The surface this antibody covered was a stretch of beta sheet rich in charged side chains, together with neighbouring loops and a short helical segment bearing nonpolar ones. It belonged to our target, an MmcQ/YjbR family DNA-binding protein from Hyphomicrobiales.

Here is the target sequence: MTPQDVRRIALALPEAIESQHLGRPEFRSGGKTFATLPDEQRVVLRLHHAQQERLVRIDPARFAPATGGFGQLGWTSLSLAGADEAALQEALKMAWRNVAPKSAIFRLRASV

And here is the starting antibody Fv: VH: QITLKESGPTLVKPTQTLTLTCTVSGFSLTSYAVHWIRQPPGKALEWLGVISDDGITLYNAAFMSRLTITKDNSKNQVVLTMNNMDPVDTATYYCARSDPYDEVFDYWGQGTLVTVSS VL: DIQMTQSPSSLSASVGDRVTITCKASQDIDNELAWYQQKPGKAPKLLIYDADKRVTGVPDRFSGSGYGTDFTFTISSLQPEDIATYFCQQYYSSPLTFGQGTKLEIK

Predicted complex (target, then binder):
């Protein structure tokens, strides 16, 4: 998968927009960032600590805590080289659900 | 215009509790993290801790037993409380902003010098 | 904790000179290093992030390079307004740590 695949999937989520901070792309919903592209090799996802622990335990080849203190708070790196479409879609949706307004979450469930 | 400004006492006696307030403008505390960093005279900067956009805190282990960071999102205020002050805690105290996912400080307050002496 | 060792501690140079400051991390920090400029009595100003990326509005005479443990900050042609203390910061691991600074003066 590539950064372009991340953009395509993230921006298909309800009310998701792309923004930048210090030249790094970020994806936001409800005024909060749920994912960022620090480089060409990974996407960093806003996950709860329990979600991070489970993913890192069952799939350590693709998922790792993000660097810095925010990795301790649940931010999680997903390798783009190791990810397929389904894994990337599921991970981005999980991160988006953690920040999205309830109305946006309801619309996504209704359209599927 | 993004600004951060530290306010509070400039002189504290040993054993007293320091309370500093960082008042922010031009951004929301629900979208950015705010850190406290200090600089003792003639020494390197020391990171004290952070409060995230969601209100979760992380502290430097060297200070965590006497350090509390809180915030009031509606008042645009972040508060540092540091117990049991000692003369070695004399420093300029800064608040600084970062993204909630990247700990680089794009905006800093002007700083406030806190002197701890009898 | 990751220690950031910065050298030199002070530096005197003439206007127009190339200035080089180094920062060494006690362990691999990938490219997660920032450089700041701090003028006397002022807050630090972010110049460089991710080792080599210049913040918008920072003059192009300022540059950074490095990966892993060894990092370099360069001013290609020193200007009078560049008198300041310069320091690095790692953000690879908590706690965040800073270099001790390099005080830059004009001869």
């Amino acid at each position: 998968m590539t950064p372009q695949d991340v953009r395509r999937i993230a921006l298909a989520l309800p009310e998701a927009i792309e923004s930048q901070h210090l030249g790094r792309p970020e994806f936001r919903s409800g005024g909060k960032t749920f994912a960022t592209l620090p480089d060409e090799q990974r996407v960093v996802l806003r996950l709860h600590h329990a979600q991070q622990e489970r993913l890192v335990r069952i799939d350590p080849a693709r998922f790792a805590p993000a660097t810095g203190g925010f990795g301790q708070l649940g931010w999680t790196s997903l390798s783009l080289a190791g990810a397929d479409e389904a894994a990337l879609q599921e991970a981005l949706k999980m991160a988006w659900r953690n920040v999205a307004p309830k109305s946006a979450i309801f619309r996504l469930r209704a359209s599927v | 215009q993004i600004t951060l400004k530290e306010s509070g006492p400039t002189l504290v006696k040993p054993t007293q509790t320091l309370t500093l307030t960082c008042t922010v403008s031009g951004f929301s505390l629900t979208s950015y993290a705010v850190h406290w960093i200090r600089q003792p005279p003639g020494k390197a900067l020391e990171w004290l801790g952070v409060i995230s956009d969601d209100g979760i805190t992380l502290y430097n282990a060297a200070f965590m037993s006497r350090l509390t960071i809180t915030k009031d999102n509606s008042k645009n205020q972040v508060v540092l409380t540091m117990n049991n002050m000692d003369p070695v805690d004399t420093a300029t105290y800064y608040c600084a902003r970062s993204d909630p996912y990247d700990e680089v400080f794009d905006y800093w307050g002007q700083g406030t010098l806190v002197t701890v002496s009898s | 904790d990751i220690q950031m060792t910065q050298s030199p501690s002070s530096l005197s140079a003439s206007v127009g000179d190339r200035v080089t400051i180094t920062c060494k991390a006690s362990q691999d920090i990938d490219n997660e290093l920032a450089w700041y400029q701090q003028k006397p009595g002022k807050a630090p100003k972010l110049l460089i992030y991710d080792a080599d990326k210049r913040v918008t509005g920072v003059p192009d005479r300022f540059s950074g390079s490095g990966y892993g443990t060894d990092f370099t900050f360069t001013i290609s042609s020193l200007q009078p307004e560049d008198i300041a203390t310069y320091f690095c910061q790692q953000y690879y691991s908590s706690p965040l740590t800073f270099g001790q600074g390099t005080k830059l003066e004009i001869k």

Every structure and every effect on binding came from computation, with nothing measured at the bench. I'll mark the antibody's heavy and light chains with H: and L:, and leave target residues unprefixed. Numbering is sequential along each chain.

At the start, H:Asp53 and H:Asp54 formed salt bridges with Lys32 and Arg46. The third heavy-chain loop, CDR-H3, reached across Leu22, Trp75 and Phe70, while the light chain met Leu22, Arg24 and Thr67. Each step was made on the best design so far, which I'll call the parent sequence, and judged against it.

## Step 1: H:Glu103 to Trp

The binder was first modified through H:Glu103 to Trp, and its predicted affinity fell. In CDR-H3, the glutamate had hydrogen-bonded to the backbone of Gly69 and rested against Phe70. Tryptophan covered more of that helix, reaching Leu73, but gave up the hydrogen bond. Elsewhere, H:Asp54 lost Lys32, H:Ile56 lost Leu73, and H:Pro100 lost its backbone bond to Trp75. The large ring probably displaced its neighbours, and the glutamate stayed.

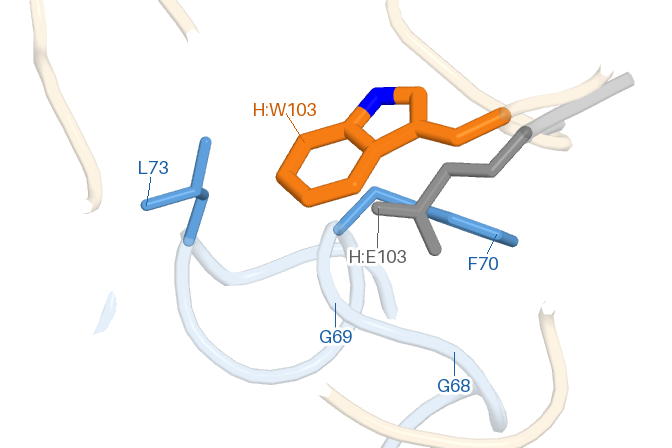
H:Glu103 to Trp, with the old side chain gray, the new one orange, and target residues Gly68, Gly69, Phe70 and Leu73 blue. In every panel, a dashed line is a polar contact in that particular model; some don't hold up in repeat predictions, and the text doesn't count them.

## Step 2: H:Val104 to Ile

With H:Val104 to Ile in place, predicted binding rose sharply. This CDR-H3 residue lay against Leu22, in a target loop, both before and after, and neighbouring H:Glu103 gained contact with Gly68. Isoleucine keeps valine's branched shape and adds a carbon, so it plausibly filled the space beside the leucine more snugly, although the contacts changed little for so large a gain. The substitution entered the parent sequence.

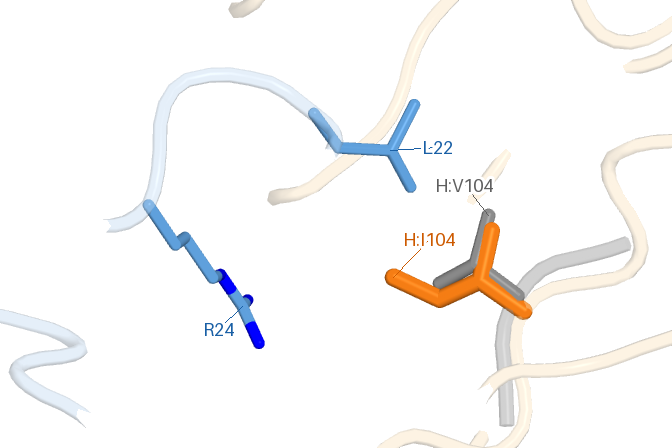
H:Val104 to Ile, shown with target Leu22 and Arg24.

## Step 3: H:Asp102 to Ser

The binder with H:Asp102 to Ser was a stronger predicted hit than the parent sequence. The aspartate, also in CDR-H3, had formed a salt bridge with Arg24, whereas serine only brushed Arg24 and Phe70. Meanwhile, H:Pro100 settled against Trp75 and L:Leu46 against Leu22. A charged group pays a price for leaving water, and a salt bridge does not always repay it. A smaller, neutral residue may have eased that cost and let the loop seat better. Serine was carried forward.

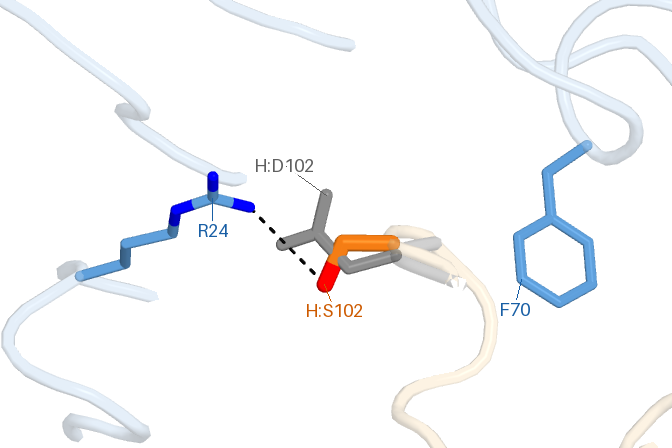
H:Asp102 to Ser, shown with target Arg24 and Phe70.

## Step 4: H:His35 to Trp

The next modification was H:His35 to Trp, and computed affinity fell steeply. The CDR-H1 histidine had only grazed Phe70. Tryptophan pressed against that ring, and H:Glu103 gained a hydrogen bond to the Phe70 backbone, but H:Ala33 lost its own contact with Phe70. I read this as crowding, with the new bulk disturbing an existing fit. Histidine was retained.

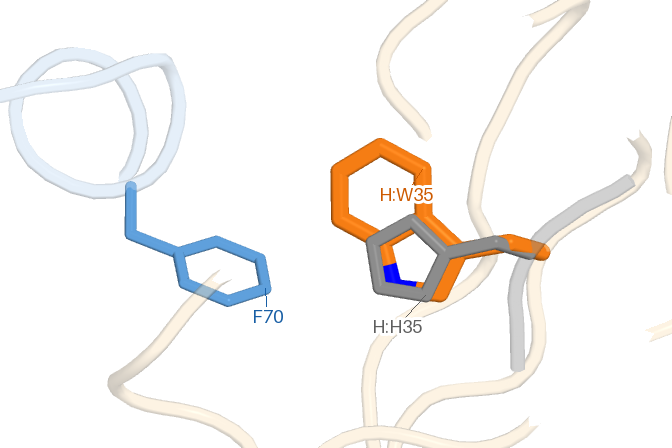
H:His35 to Trp beside target Phe70.

## Step 5: H:Ser102 to Gly

With H:Ser102 to Gly in place, modelled binding fell. Glycine kept a faint contact with Phe70 and lost the one with Arg24. So small a difference explains little, but removing the hydroxyl and making the backbone more flexible could both have cost something. Serine remained, having outperformed both a charged side chain and none at all.

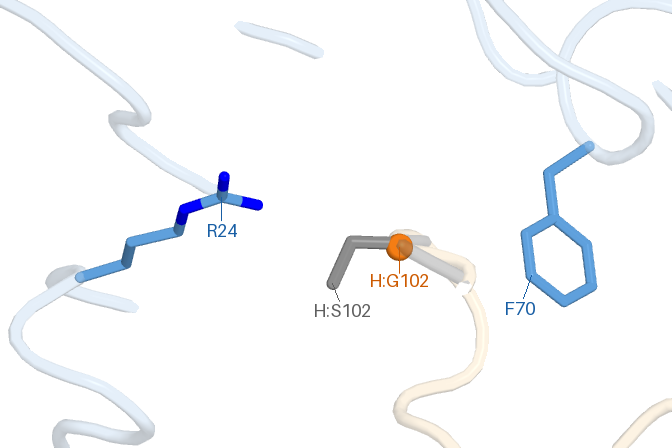
H:Ser102 to Gly, shown with target Arg24 and Phe70.

## Step 6: H:Leu58 to Thr

The binder with H:Leu58 to Thr was predicted to be a far weaker hit than the parent sequence. This CDR-H2 leucine had lain along Gly69 and Gln72 on the target helix. With threonine, the antibody could not be placed reliably on the target, so I cannot describe new contacts. A shorter, more polar side chain may have covered the helix poorly. The substitution was dropped.

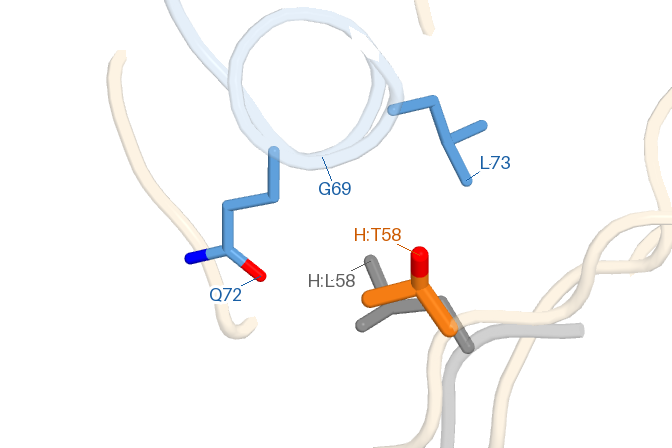
H:Leu58 to Thr, shown with target Gly69, Gln72 and Leu73.

## Step 7: H:Pro100 to Glu

CDR-H3 was then modified through H:Pro100 to Glu, and expected affinity declined. Glutamate preserved both the backbone hydrogen bond to Trp75 and the packing against it. The losses lay farther away, where H:Val50 parted from Phe70 and H:Leu58 from Gln72. Proline restricts its backbone, and perhaps that restraint had helped position the rest of the heavy chain. The parent sequence kept it.

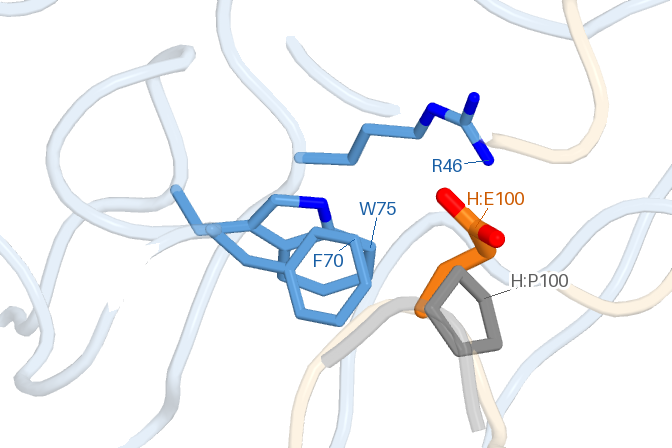
H:Pro100 to Glu, shown with target Arg46, Phe70 and Trp75.

## Step 8: L:Tyr49 to Arg

With L:Tyr49 to Arg in place, predicted binding weakened. This framework tyrosine had leaned on Leu22 and hydrogen-bonded to its backbone. Arginine did both too, and H:Asp106 and L:Val55 also came against Leu22. However, it put a positive charge close to Arg24, and that repulsion likely outweighed the added packing. Tyrosine stayed.

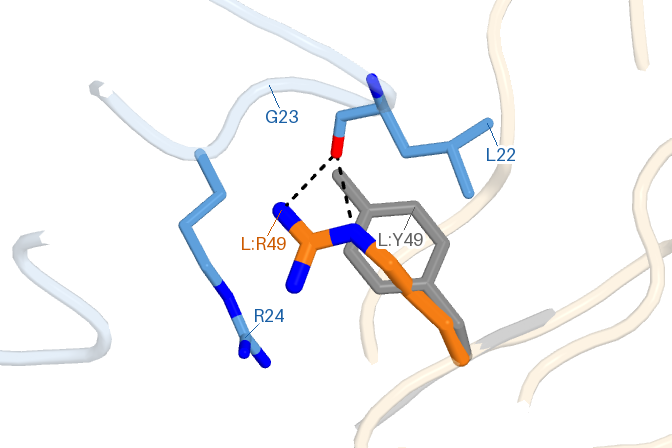
L:Tyr49 to Arg beside target Leu22, Gly23 and Arg24.

## Step 9: H:Pro100 to Trp

The binder with H:Pro100 to Trp came out as a much weaker predicted hit than the parent sequence. Where proline had met Trp75, tryptophan also spread over Thr33 through Thr36 and Val44 through Arg46. Yet the backbone hydrogen bond to Trp75 disappeared, as did the salt bridge from H:Asp53 to Lys32 and the hydrogen bond from H:Asp99 to His21. As with glutamate, H:Val50 lost Phe70. The loop seemed to depend on compact, rigid proline, which was kept.

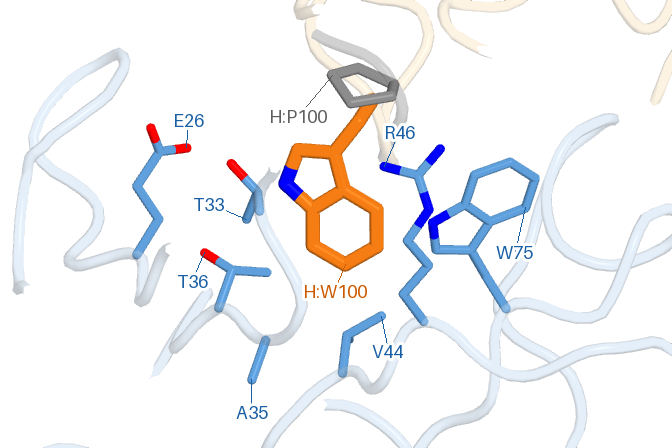
H:Pro100 to Trp, shown with target residues including Thr33, Thr36, Val44, Arg46 and Trp75.

## Step 10: L:Ser94 to Asn

The light chain was modified through L:Ser94 to Asn, and computed affinity held steady. In CDR-L3, serine had skimmed Gly68, Gly69 and Gln72. Asparagine made a hydrogen bond to the Gly69 backbone, while H:Leu58 shifted from Gln72 to Leu73. The new bond may simply have replaced one to water. The substitution was not carried forward.

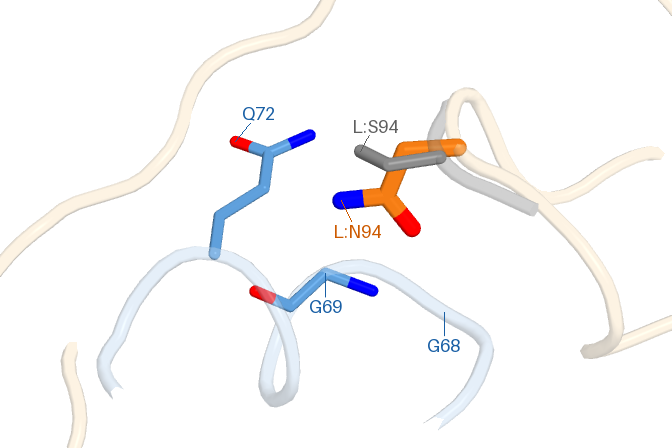
L:Ser94 to Asn beside target Gly68, Gly69 and Gln72.

## Step 11: H:Ala33 to Leu

With H:Ala33 to Leu in place, modelled binding dropped a long way. The alanine in CDR-H1 had sat directly against Phe70. The leucine variant gave no trustworthy arrangement of the complex, so its contacts were unknown. My inference is that a space suited to a methyl group could not take a leucine. Alanine remained.

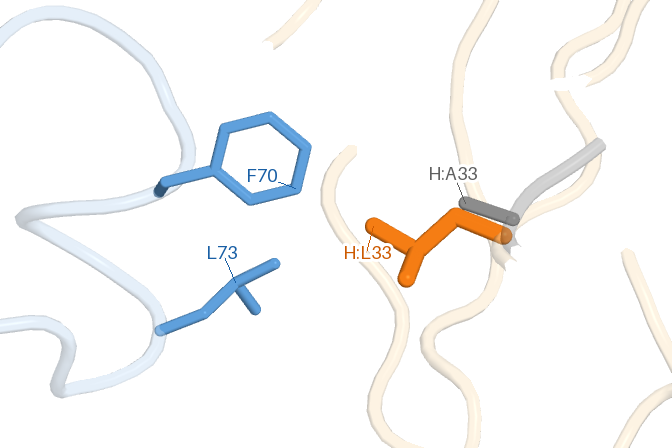
H:Ala33 to Leu, shown with target Phe70 and Leu73.

## Step 12: H:Asp54 to Tyr

The binder with H:Asp54 to Tyr was predicted to be a comparable hit to the parent sequence. This CDR-H2 aspartate had paired with Arg46, whereas tyrosine lay against both Lys32 and Arg46. Aromatic rings can sit well on long, positively charged side chains, and here that apparently made up for the salt bridge. With no clear gain, aspartate stayed.

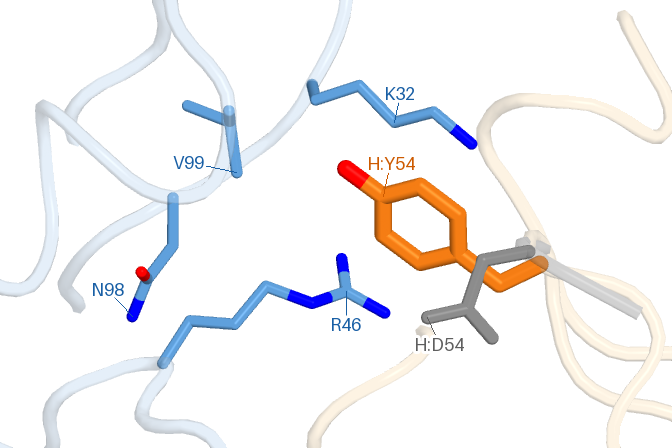
H:Asp54 to Tyr, shown with target Lys32, Arg46, Asn98 and Val99.

## Step 13: L:Leu96 to Ala

CDR-L3 was modified through L:Leu96 to Ala, and predicted affinity rose. Neither residue made a lasting contact with the target, but H:His35 now rested against Phe70. The effect was presumably indirect. This position usually lies where the heavy and light domains meet, and trimming it may have let nearby residues settle around the target's ring. Alanine joined the parent sequence.

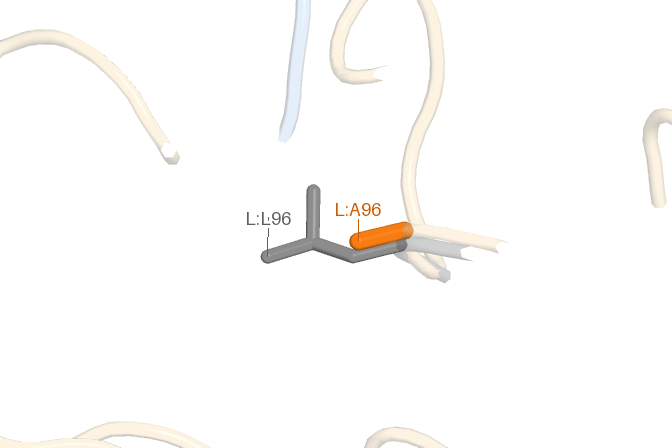
L:Leu96 to Ala, with no target residue near enough to appear.

## Step 14: H:Ser98 to Ala

With H:Ser98 to Ala in place, computed binding fell. The CDR-H3 serine had made glancing contact with Phe70. Alanine made no consistent contact with the target, and H:Val50 also came away from Phe70. The hydroxyl may have supported the loop's shape, though the contacts did not establish that. Serine was retained.

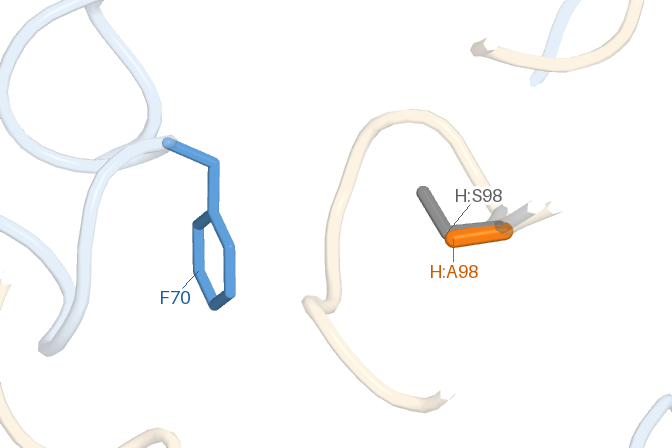
H:Ser98 to Ala, shown with target Phe70.

## Step 15: L:Tyr49 to Phe

The binder with L:Tyr49 to Phe roughly matched the parent sequence in predicted affinity. Phenylalanine still leaned on Leu22 but had no hydroxyl to bond with its backbone, and H:Asp99 lost its hydrogen bond to His21. Taken with the arginine result, this suggested that a neutral ring mattered more here than the bond to Leu22. The parent sequence was unchanged.

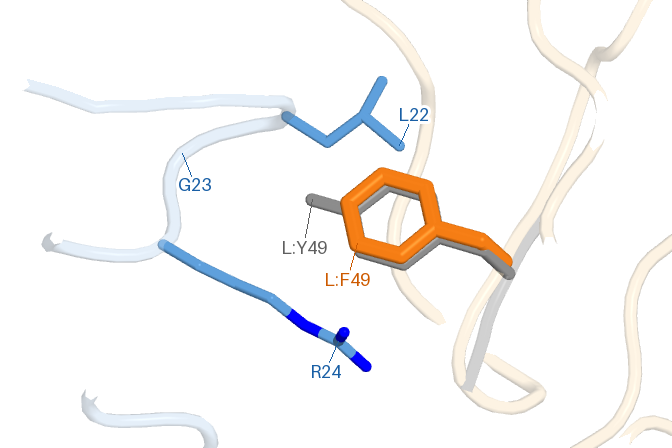
L:Tyr49 to Phe beside target Leu22, Gly23 and Arg24.

## The design and its lessons

The best design combined H:Val104 to Ile, H:Asp102 to Ser and L:Leu96 to Ala. Its predicted binding was far better than at the start, and its interface was modelled with confidence.

Here is its sequence: VH: QITLKESGPTLVKPTQTLTLTCTVSGFSLTSYAVHWIRQPPGKALEWLGVISDDGITLYNAAFMSRLTITKDNSKNQVVLTMNNMDPVDTATYYCARSDPYSEIFDYWGQGTLVTVSS VL: DIQMTQSPSSLSASVGDRVTITCKASQDIDNELAWYQQKPGKAPKLLIYDADKRVTGVPDRFSGSGYGTDFTFTISSLQPEDIATYFCQQYYSSPATFGQGTKLEIK

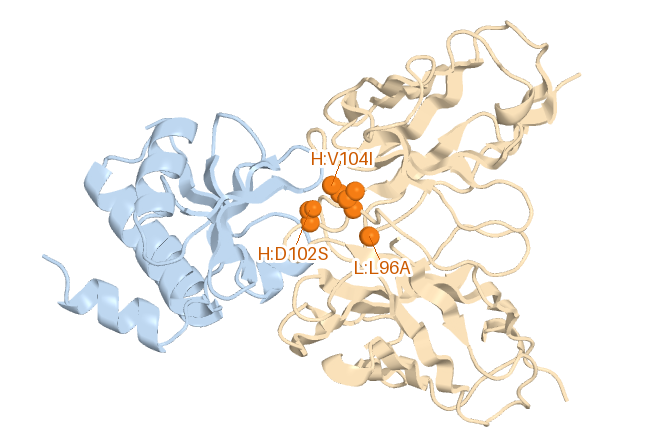
The whole final complex, with the target pale blue, the binder pale orange, and the side chains that differ from the start as orange spheres.

So what did this target want from a binder? The predictions favored a close fit around Leu22 and Phe70. At Leu22, that meant isoleucine at H:104, alongside L:Leu46 and a neutral aromatic ring at L:49. Around Phe70, it meant a small H:Ala33 together with H:His35, H:Val50 and H:Glu103, which also bonded to the Gly69 backbone. Leucine at H:58 covered the adjoining helix, while serine at H:98 and alanine at L:96 appeared to help indirectly.

Over the sheet, the predictions favored proline at H:100 against Trp75 and a small, polar serine at H:102, which hydrogen-bonded to Arg24 in the final model. Either aspartate or tyrosine served at H:54. H:Tyr101 bonded to Glu26, H:Asp53 paired with Lys32 and Arg46, and L:Asp50 paired with Arg24, though these positions were never varied.

The predictions went against extra bulk around Phe70, a positive charge beside Arg24, threonine at H:58, glycine at H:102, and either replacement of the proline. They favored side chains sized to the available space: each tryptophan introduced touched more of the target, and each lowered predicted affinity.